# Mutating a minibinder against a DNA repair methyltransferase

The surface this minibinder covers combines exposed strands, an adjoining helical stretch and a short loop, with hydrophobic side chains lying among charged ones. It belongs to the methylated-DNA--protein-cysteine methyltransferase of *Pyrococcus furiosus*.

Target sequence: MILEVRKFQVKNKAVYIGTLSEDKIFGIIFSIDEPEVIRHRIPTLINFLEKRLNKKLEIKEGNSGFSDVVFKTLIGKISNEEAAEFIEVSYLTKFERKLYIYLVENVKRGEVITYGELAKILNTSSRAVGAAVKRNPYPIIVPCHRVIGRKNPYLYTPKPEYKKFLLEVEGWTS

Starting binder, 90 residues: GDDILAIYVFADNPKKAAKEMRERLKEHVKDKKILKKALKAVDKIEKKYKDAKDVNLYTALFIEIEDGKVREIRFYVGDEEGPAAVLRFN

Folding the sequences together gives this model.
């Protein structure tokens, strides 16, 4: 599995984008102005994938070009639907696929949806939506940052500043 | 964007981690002056962390490359918040 990491400038911030891939993207990691965050998040993603795939992964640094796909999605050069063709979804649950596909297809750049609205559409609870959003292994491409709390936009968000940045790049402010 | 070689060292003690760092630096850093400085940094790190018990999973080299030239090497040891060393080159 190839680990690619690249650094991009977006709106005066250094955005670090990492991808773990084979012929498709298995997972995405990013950070904003914090190279130490991406260093810690890479092992977390590896552990997540090893559990889902039920095998040990061999990780090799390299150039896959998939960080450019993530970057182009971030800055709006390609649509989330176009970018989603590059992600590996075989290890996802049926619920995760349904939720992530819905977001990719129906919640456009610059738009948002609440956890409650999404839960009604998917015939599930807001808590289940929140858990699936939090564990999204394809940030930016699968636009879970567009799912907001009705009173608190950053509900279920470990790093609210990253979500705020992604929404601001897309032209949304609360 | 700038390329970053993110090299993870999966070692459970500082001596093994330092050995792997040296091997990966020799593999990826072709400039002899930069390599010499980088290997000296590994020597200092190994000495500083010789009694550390948990260096696993978070030990890494991040090599920033701009226009084919090594501009920065960050050395990460264990689960520490920031890098153990940073070398910058013009």
């Amino acid at each position: 599995m190839i680990l690619e990491v690249r650094k991009f400038q977006v709106k005066n911030k250094a955005v670090y984008i990492g991808t773990l891939s084979e012929d498709k993207i298995f997972g995405i990691i990013f950070s904003i102005d914090e190279p130490e965050v991406i260093r810690h998040r890479i092992p977390t993603l590896i552990n997540f994938l090893e559990k889902r795939l039920n095998k040990k992964l061999e990780i090799k640094e390299g150039n896959s070009g998939f960080s450019d796909v993530v970057f182009k999605t971030l800055i709006g050069k390609i649509s989330n639907e176009e970018a989603a063709e590059f992600i590996e979804v075989s290890y996802l649950t049926k619920f995760e696929r349904k939720l992530y596909i819905y977001l990719v297809e129906n919640v456009k750049r610059g738009e948002v949806i609440t956890y409650g609205e999404l839960a009604k559409i998917l015939n599930t609870s807001s808590r289940a939506v929140g858990a699936a959003v939090k564990r999204n292994p394809y940030p930016i491409i699968v636009p879970c940052h567009r799912v907001i709390g009705r009173k608190n936009p950053y509900l279920y968000t470990p790093k609210p500043e990253y979500k705020k940045f992604l929404l601001e790049v897309e032209g949304w402010t609360s | 964007g700038d390329d970053i070689l993110a090299i993870y060292v999966f070692a459970d003690n500082p001596k093994k981690a330092a050995k792997e760092m040296r091997e990966r630096l020799k593999e990826h850093v072709k400039d002899k002056k930069i390599l010499k400085k980088a290997l000296k940094a590994v020597d200092k790190i190994e000495k500083k962390y010789k009694d550390a018990k948990d260096v696993n999973l978070y030990t890494a080299l991040f090599i920033e490359i701009e226009d084919g030239k090594v501009r920065e090497i960050r050395f990460y040891v264990g689960d520490e918040e920031g890098p153990a060393a940073v070398l910058r080159f013009n």

Nothing here comes from experiment: all structures and effects on binding are computed predictions. Each variant is made from, and compared with, the incumbent, meaning the best design so far. Mutations always refer to the binder.

## A60W, Y76W and E80K

Q: What follows from two strand tryptophans, A60W and Y76W, plus the loop mutation E80K?

A: The combination is predicted to be harmless, and the starting design remains the incumbent. Trp60 settles against target Leu3, Arg39, Ile42 and Pro43, but binder Tyr8 loses its contacts with the first three. Trp76 keeps target Arg39 and gives up Glu36, while Lys80 preserves a backbone hydrogen bond to that arginine. New packing may simply replace old.

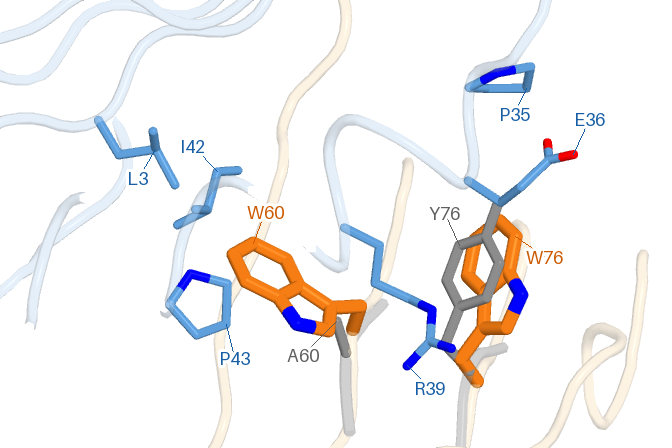
A60W and Y76W near target Leu3, Glu36, Arg39, Ile42 and Pro43, with old side chains gray, new ones orange and target residues blue. Dashes in these pictures mark polar contacts in a single prediction; the text goes by what most predictions agree on, which may be fewer bonds.

## G1Q, D2Q and K69E

Q: How do G1Q and D2Q, at the binder's tip, fare with K69E in a loop?

A: They bring a predicted loss. Gln1 rests against target Arg6, and Gln2 takes over Gly1's hydrogen bond to it. Position 2 now touches target Lys7 but no longer pairs with its backbone, while position 69 stays off the interface. Weaker strand pairing is a possible cause, though no mutation is isolated.

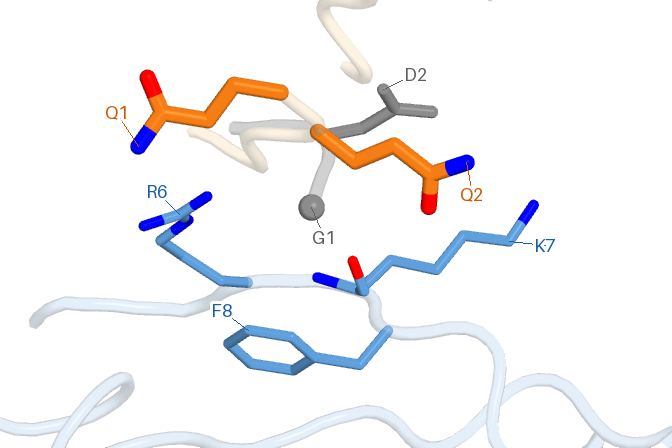
G1Q and D2Q beside target Arg6, Lys7 and Phe8.

## D2T

Q: What does D2T do at the start of the first strand?

A: It is predicted to boost binding and becomes the incumbent. Thr2 keeps the aspartate's backbone pairing with target Lys7 and adds packing against that residue. Threonine's branched side chain favors strands and offers a methyl group, which plausibly suits the lysine's hydrocarbon stem.

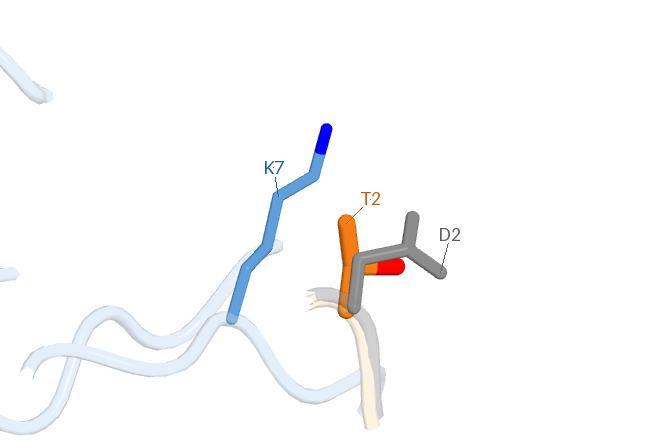
D2T beside target Lys7.

## L5M

Q: Does L5M, further along that strand, change the picture?

A: The mutation is predicted to be harmful and is dropped. Leu5 has no lasting target contact, and the methionine variant cannot be placed reliably on the target, so contacts offer no explanation.

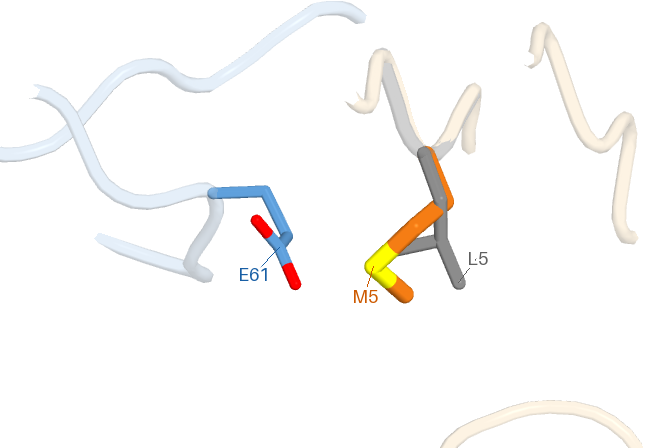
L5M with target Glu61.

## G78N

Q: What happens when G78N gives a loop glycine a side chain?

A: Predicted binding is essentially unchanged, and the incumbent stays. Either residue hydrogen bonds to target Arg39 through its backbone, which may explain the tolerance. Binder Tyr58 loses its own backbone bond to that arginine without evident cost.

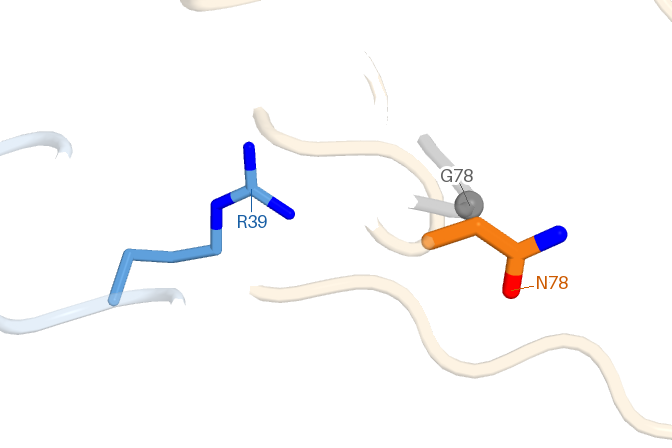
G78N beside target Arg39.

## I4L

Q: How does the first strand respond to I4L, a swap between isomers?

A: The swap is predicted to diminish binding. Leu4 still lies against target Val5 and Tyr16, but the backbone pairing with Val5 disappears, and added packing elsewhere does not compensate. Isoleucine branches nearer the backbone and probably holds the strand's shape better.

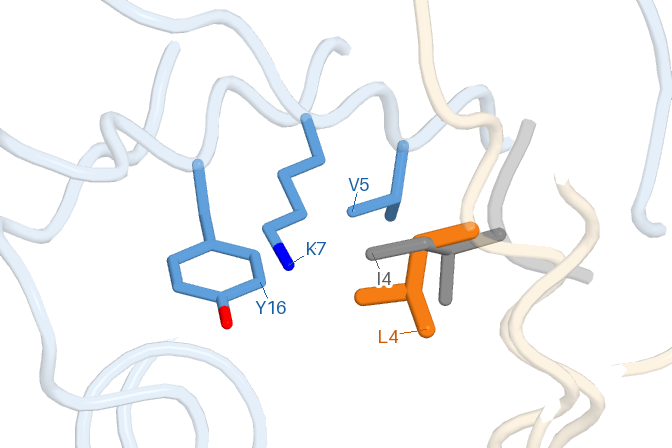
I4L among target Val5, Lys7 and Tyr16.

## L5M, F10R and A52L

Q: What if L5M returns alongside F10R in the same strand and A52L in a loop?

A: The result is a predicted gain, and all three enter the incumbent. None of the old residues has a steady target contact. Now Met5 meets target Glu61 and Arg10 hydrogen bonds to the backbone of target Leu57, while Leu52 stays clear. Binder Tyr58 also gains contact with target His40. Arginine's long polar reach may help, but credit cannot be assigned. A mutation that fares poorly alone can evidently belong to a favorable set.

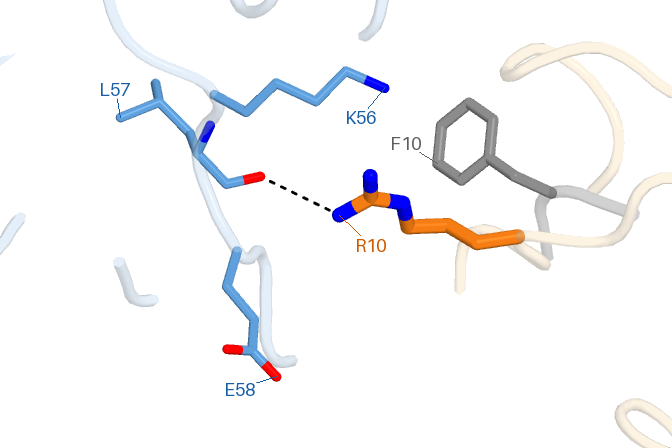
F10R near target Lys56, Leu57 and Glu58.

## R24E

Q: What is the effect of R24E, a charge reversal in the first helix?

A: A large predicted loss follows. Arg24 forms a salt bridge with target Glu61, whereas Glu24 puts a negative charge beside it. Binder His28 also stops packing against that glutamate, and binder Ala6 leaves target Val5. Exchanging attraction for repulsion likely unsettles the wider interface.

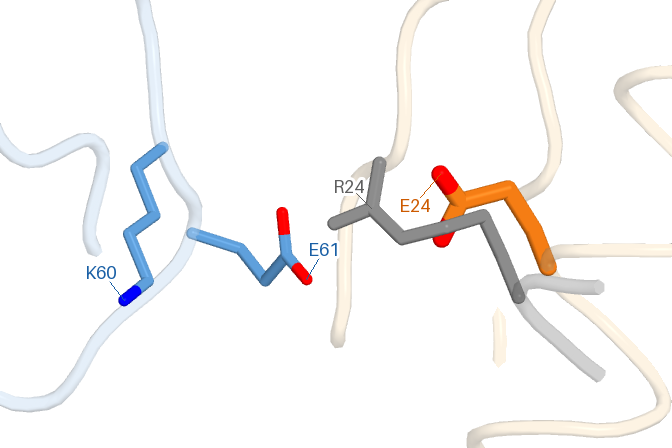
R24E near target Lys60 and Glu61.

## T2S

Q: How does the first strand fare when T2S removes a methyl group?

A: Serine is predicted to diminish binding. Backbone pairing with target Lys7 survives, but the packing against it goes, and new contacts from binder Arg10 and Tyr58 do not make up the difference. Together with D2T, this suggests that the present pose benefits from having both pairing and packing here.

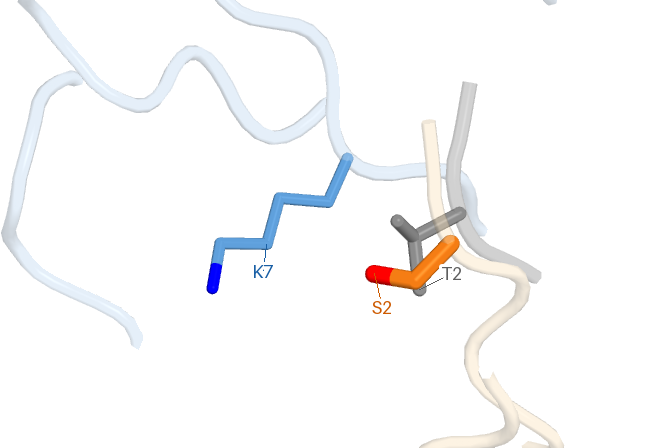
T2S beside target Lys7.

## Y76D

Q: What comes of Y76D, which replaces a third-strand ring with an acid?

A: It is predicted to be harmful. Tyr76 lies against target Glu36 and Arg39 and hydrogen bonds to the glutamate. Asp76 gains a salt bridge with the arginine but abandons the glutamate, and contacts rearrange around binder Ile4 and Tyr8. A neutral tyrosine seems better able to serve these oppositely charged neighbors at once.

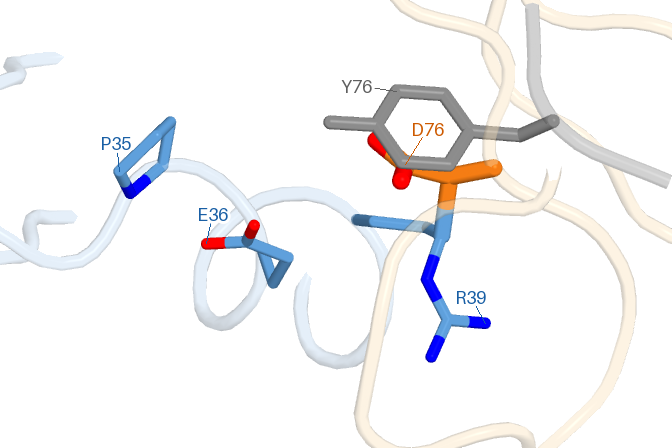
Y76D near target Pro35, Glu36 and Arg39.

## E64W, Y76R and G78R

Q: How do the strand mutations E64W and Y76R combine with G78R in the loop?

A: They are predicted to diminish binding sharply, and the binder adopts a different pose. Trp64 trades a salt bridge with target Lys7 for packing against target Tyr16, Pro35 and Arg39. Arg76 loses the tyrosine's contacts and only grazes target His40 and Pro43, while Arg78 loses the backbone bond to target Arg39. Extra positive charge near that arginine may contribute, but the effects cannot be separated.

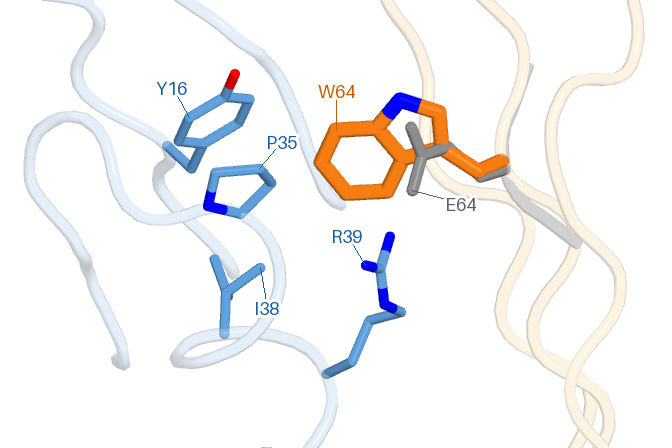
E64W, with the old binder laid onto the new pose, near target Tyr16, Pro35, Ile38 and Arg39.

## R24Q

Q: What does a neutral side chain, R24Q, do in the first helix?

A: It gives a predicted loss, though a smaller one than R24E. Gln24 merely brushes target Glu61, the salt bridge is gone, and binder His28 again loses its packing there. The order of arginine, then glutamine, then glutamate points to a preference for positive charge.

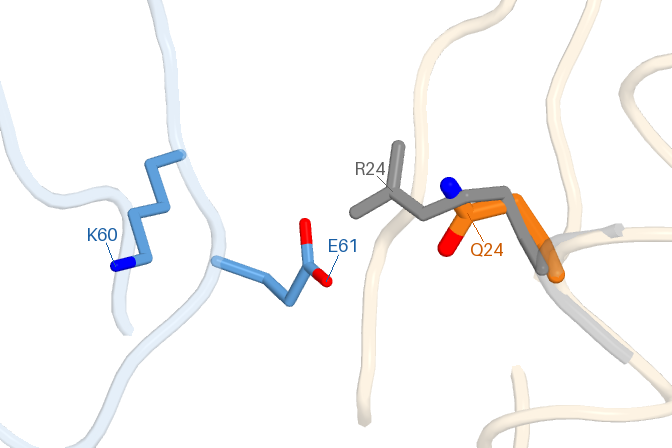
R24Q near target Lys60 and Glu61.

## E27K, A60S and G78N

Q: What results from E27K in the first helix, A60S in the second strand and G78N in the loop?

A: The set is predicted to be helpful and is carried forward. Lys27 removes a negative charge from beside target Glu61, although neither it nor Ser60 holds a steady contact. Asn78 keeps the backbone bond to target Arg39.

The pose shifts: binder Tyr8 reaches target Ile46 and Ile59, and binder Asp3 bonds to the backbone of target Lys7, while binder Thr2 and Ile4 lose their backbone pairing. Relief of repulsion is a reasonable guess, as G78N alone is neutral, but E27K is not isolated.

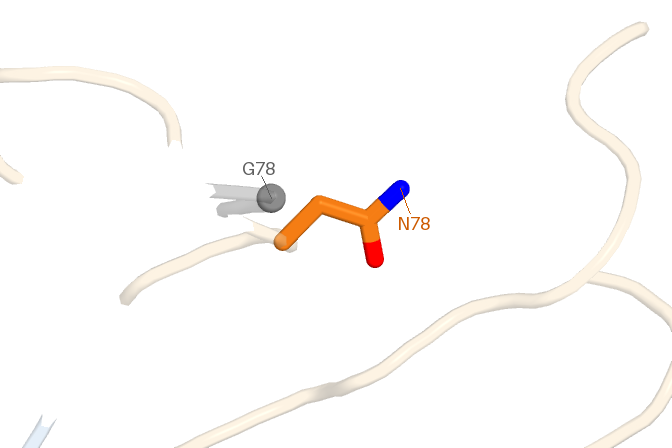
G78N, with no target residue close enough to be drawn.

## E20K

Q: How does E20K, another glutamate-to-lysine mutation in that helix, compare?

A: It is predicted to be very harmful. Neither side chain has a persistent target contact, so there is no direct explanation. Some contacts form elsewhere, but binder Asp3, Arg10 and Asn78 lose hydrogen bonds to target Lys7, Leu57 and Arg39, respectively. An indirect effect on the binder's shape or placement is possible.

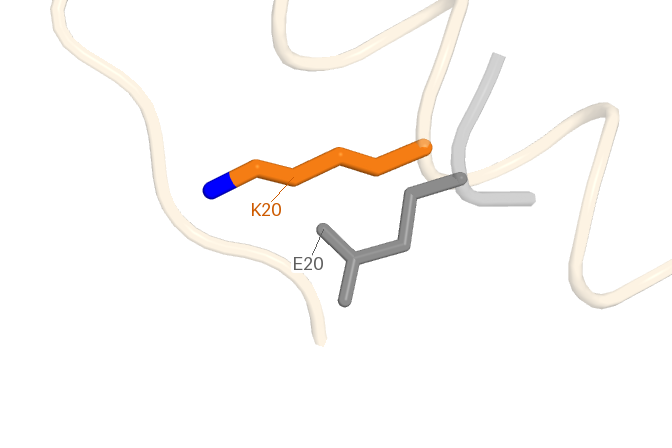
E20K, with no target residue near enough to show.

## D3N, M5L and H28Y

Q: What happens with D3N and M5L in the first strand and H28Y in the first helix?

A: The variant suffers a large predicted loss. Asn3 still touches target Arg6, but a hydrogen bond replaces the salt bridge. Leu5 meets target Glu61, whereas Met5 only skims target Val5, and Tyr28 reproduces the histidine's bond and packing with that glutamate. The lost charge pair is a suspect, although any of the mutations could contribute.

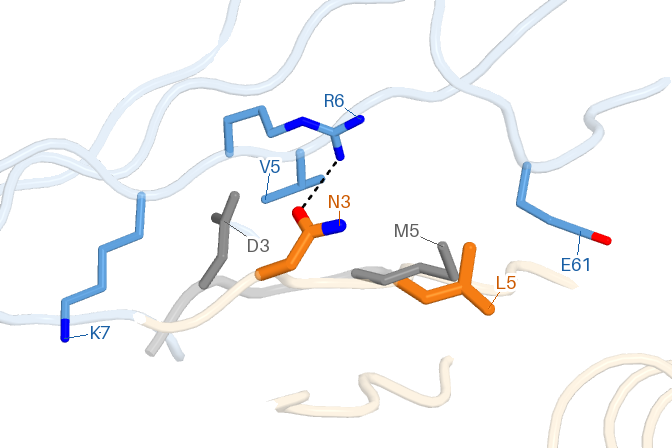
D3N and M5L with target Val5, Arg6, Lys7 and Glu61.

## Y58F

Q: What does Y58F, removing a hydroxyl from the second strand, do?

A: It is predicted to diminish binding. Both rings sit against target Arg39 and Ile42, so the local contacts leave the result unexplained. Binder Ile4 loses target Tyr16 and binder Tyr8 loses target Ile42, which may reflect a poorer overall fit.

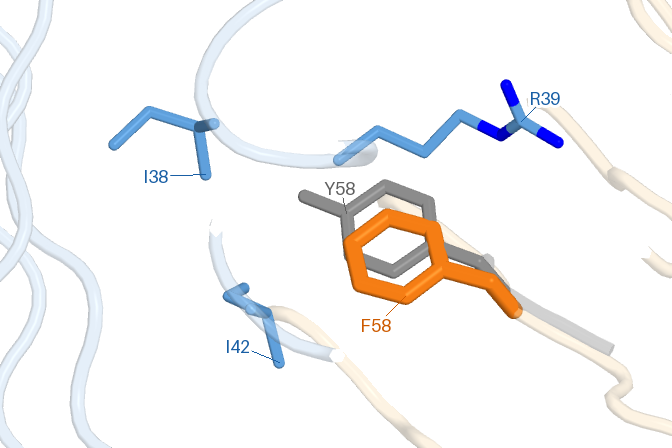
Y58F beside target Ile38, Arg39 and Ile42.

## T2N, D54N and V70I

Q: How does T2N in the first strand fare with the loop mutations D54N and V70I?

A: The predicted effect is neutral, and the incumbent stands. Thr2 hydrogen bonds to target Lys7, which Asn2 hardly reaches, and both loop positions stay off the interface. Position 2 may matter less since the pose shifted, or new packing by binder Met5 and Tyr8 may compensate.

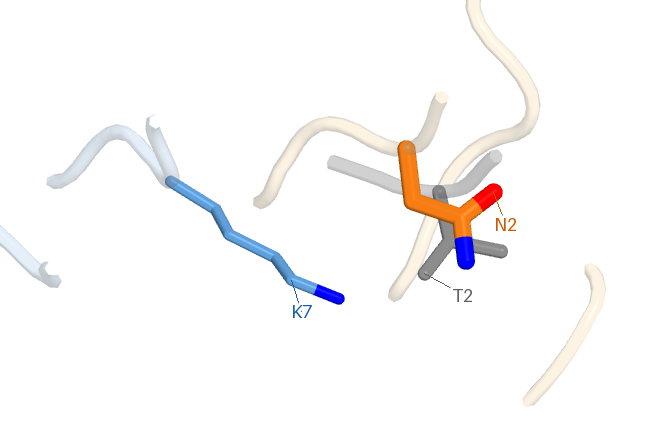
T2N beside target Lys7.

## N78E

Q: What follows when N78E puts an acid in the loop?

A: It is predicted to be harmless, but brings no gain and is not kept. Like glycine and asparagine, glutamate bonds to target Arg39 through its backbone, so the side chain appears secondary among these three.

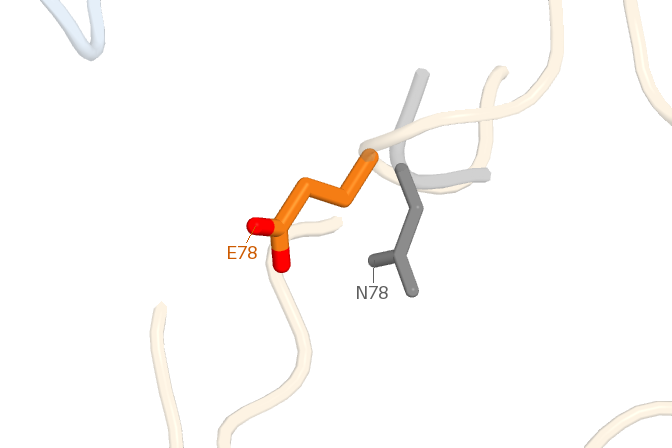
N78E, with no target residue close enough to appear.

## The design with D2T, L5M, F10R, E27K, A52L, A60S and G78N

The last incumbent is the best design overall, with a large predicted gain over the start and a confidently modelled interface.

Final sequence: GTDIMAIYVRADNPKKAAKEMRERLKKHVKDKKILKKALKAVDKIEKKYKDLKDVNLYTSLFIEIEDGKVREIRFYVNDEEGPAAVLRFN

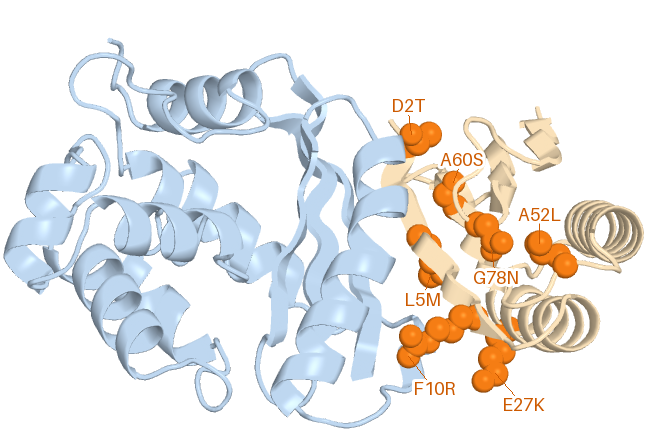
The whole final complex, with the target pale blue, the binder pale orange and side chains that differ from the start as orange spheres.

## What this target wants from a binder

The predictions favor a first strand with hydrophobic side chains flanked by polar ones. Branched Ile4 covers target Val5 and Tyr16, and aromatic Tyr8 covers target Ile42, Ile46 and Ile59. At one end, Thr2 and acidic Asp3 meet target Lys7 and Arg6. At the other, Arg10 reaches target Glu50 and the Leu57 backbone.

Around target Glu61, they favor a positive Arg24 supported by His28, and possibly no acid at binder position 27. Against the target's helical stretch, they prefer tyrosines at binder positions 58 and 76, with the loop backbone at 78 and 80 available to target Arg39.

The predictions argue against removing or reversing the binder's charge at 24, placing leucine at 4 or lysine at 20, and making either combination of E64W, Y76R and G78R or D3N, M5L and H28Y. Added bulk or a new salt bridge has to be weighed against the contacts it displaces.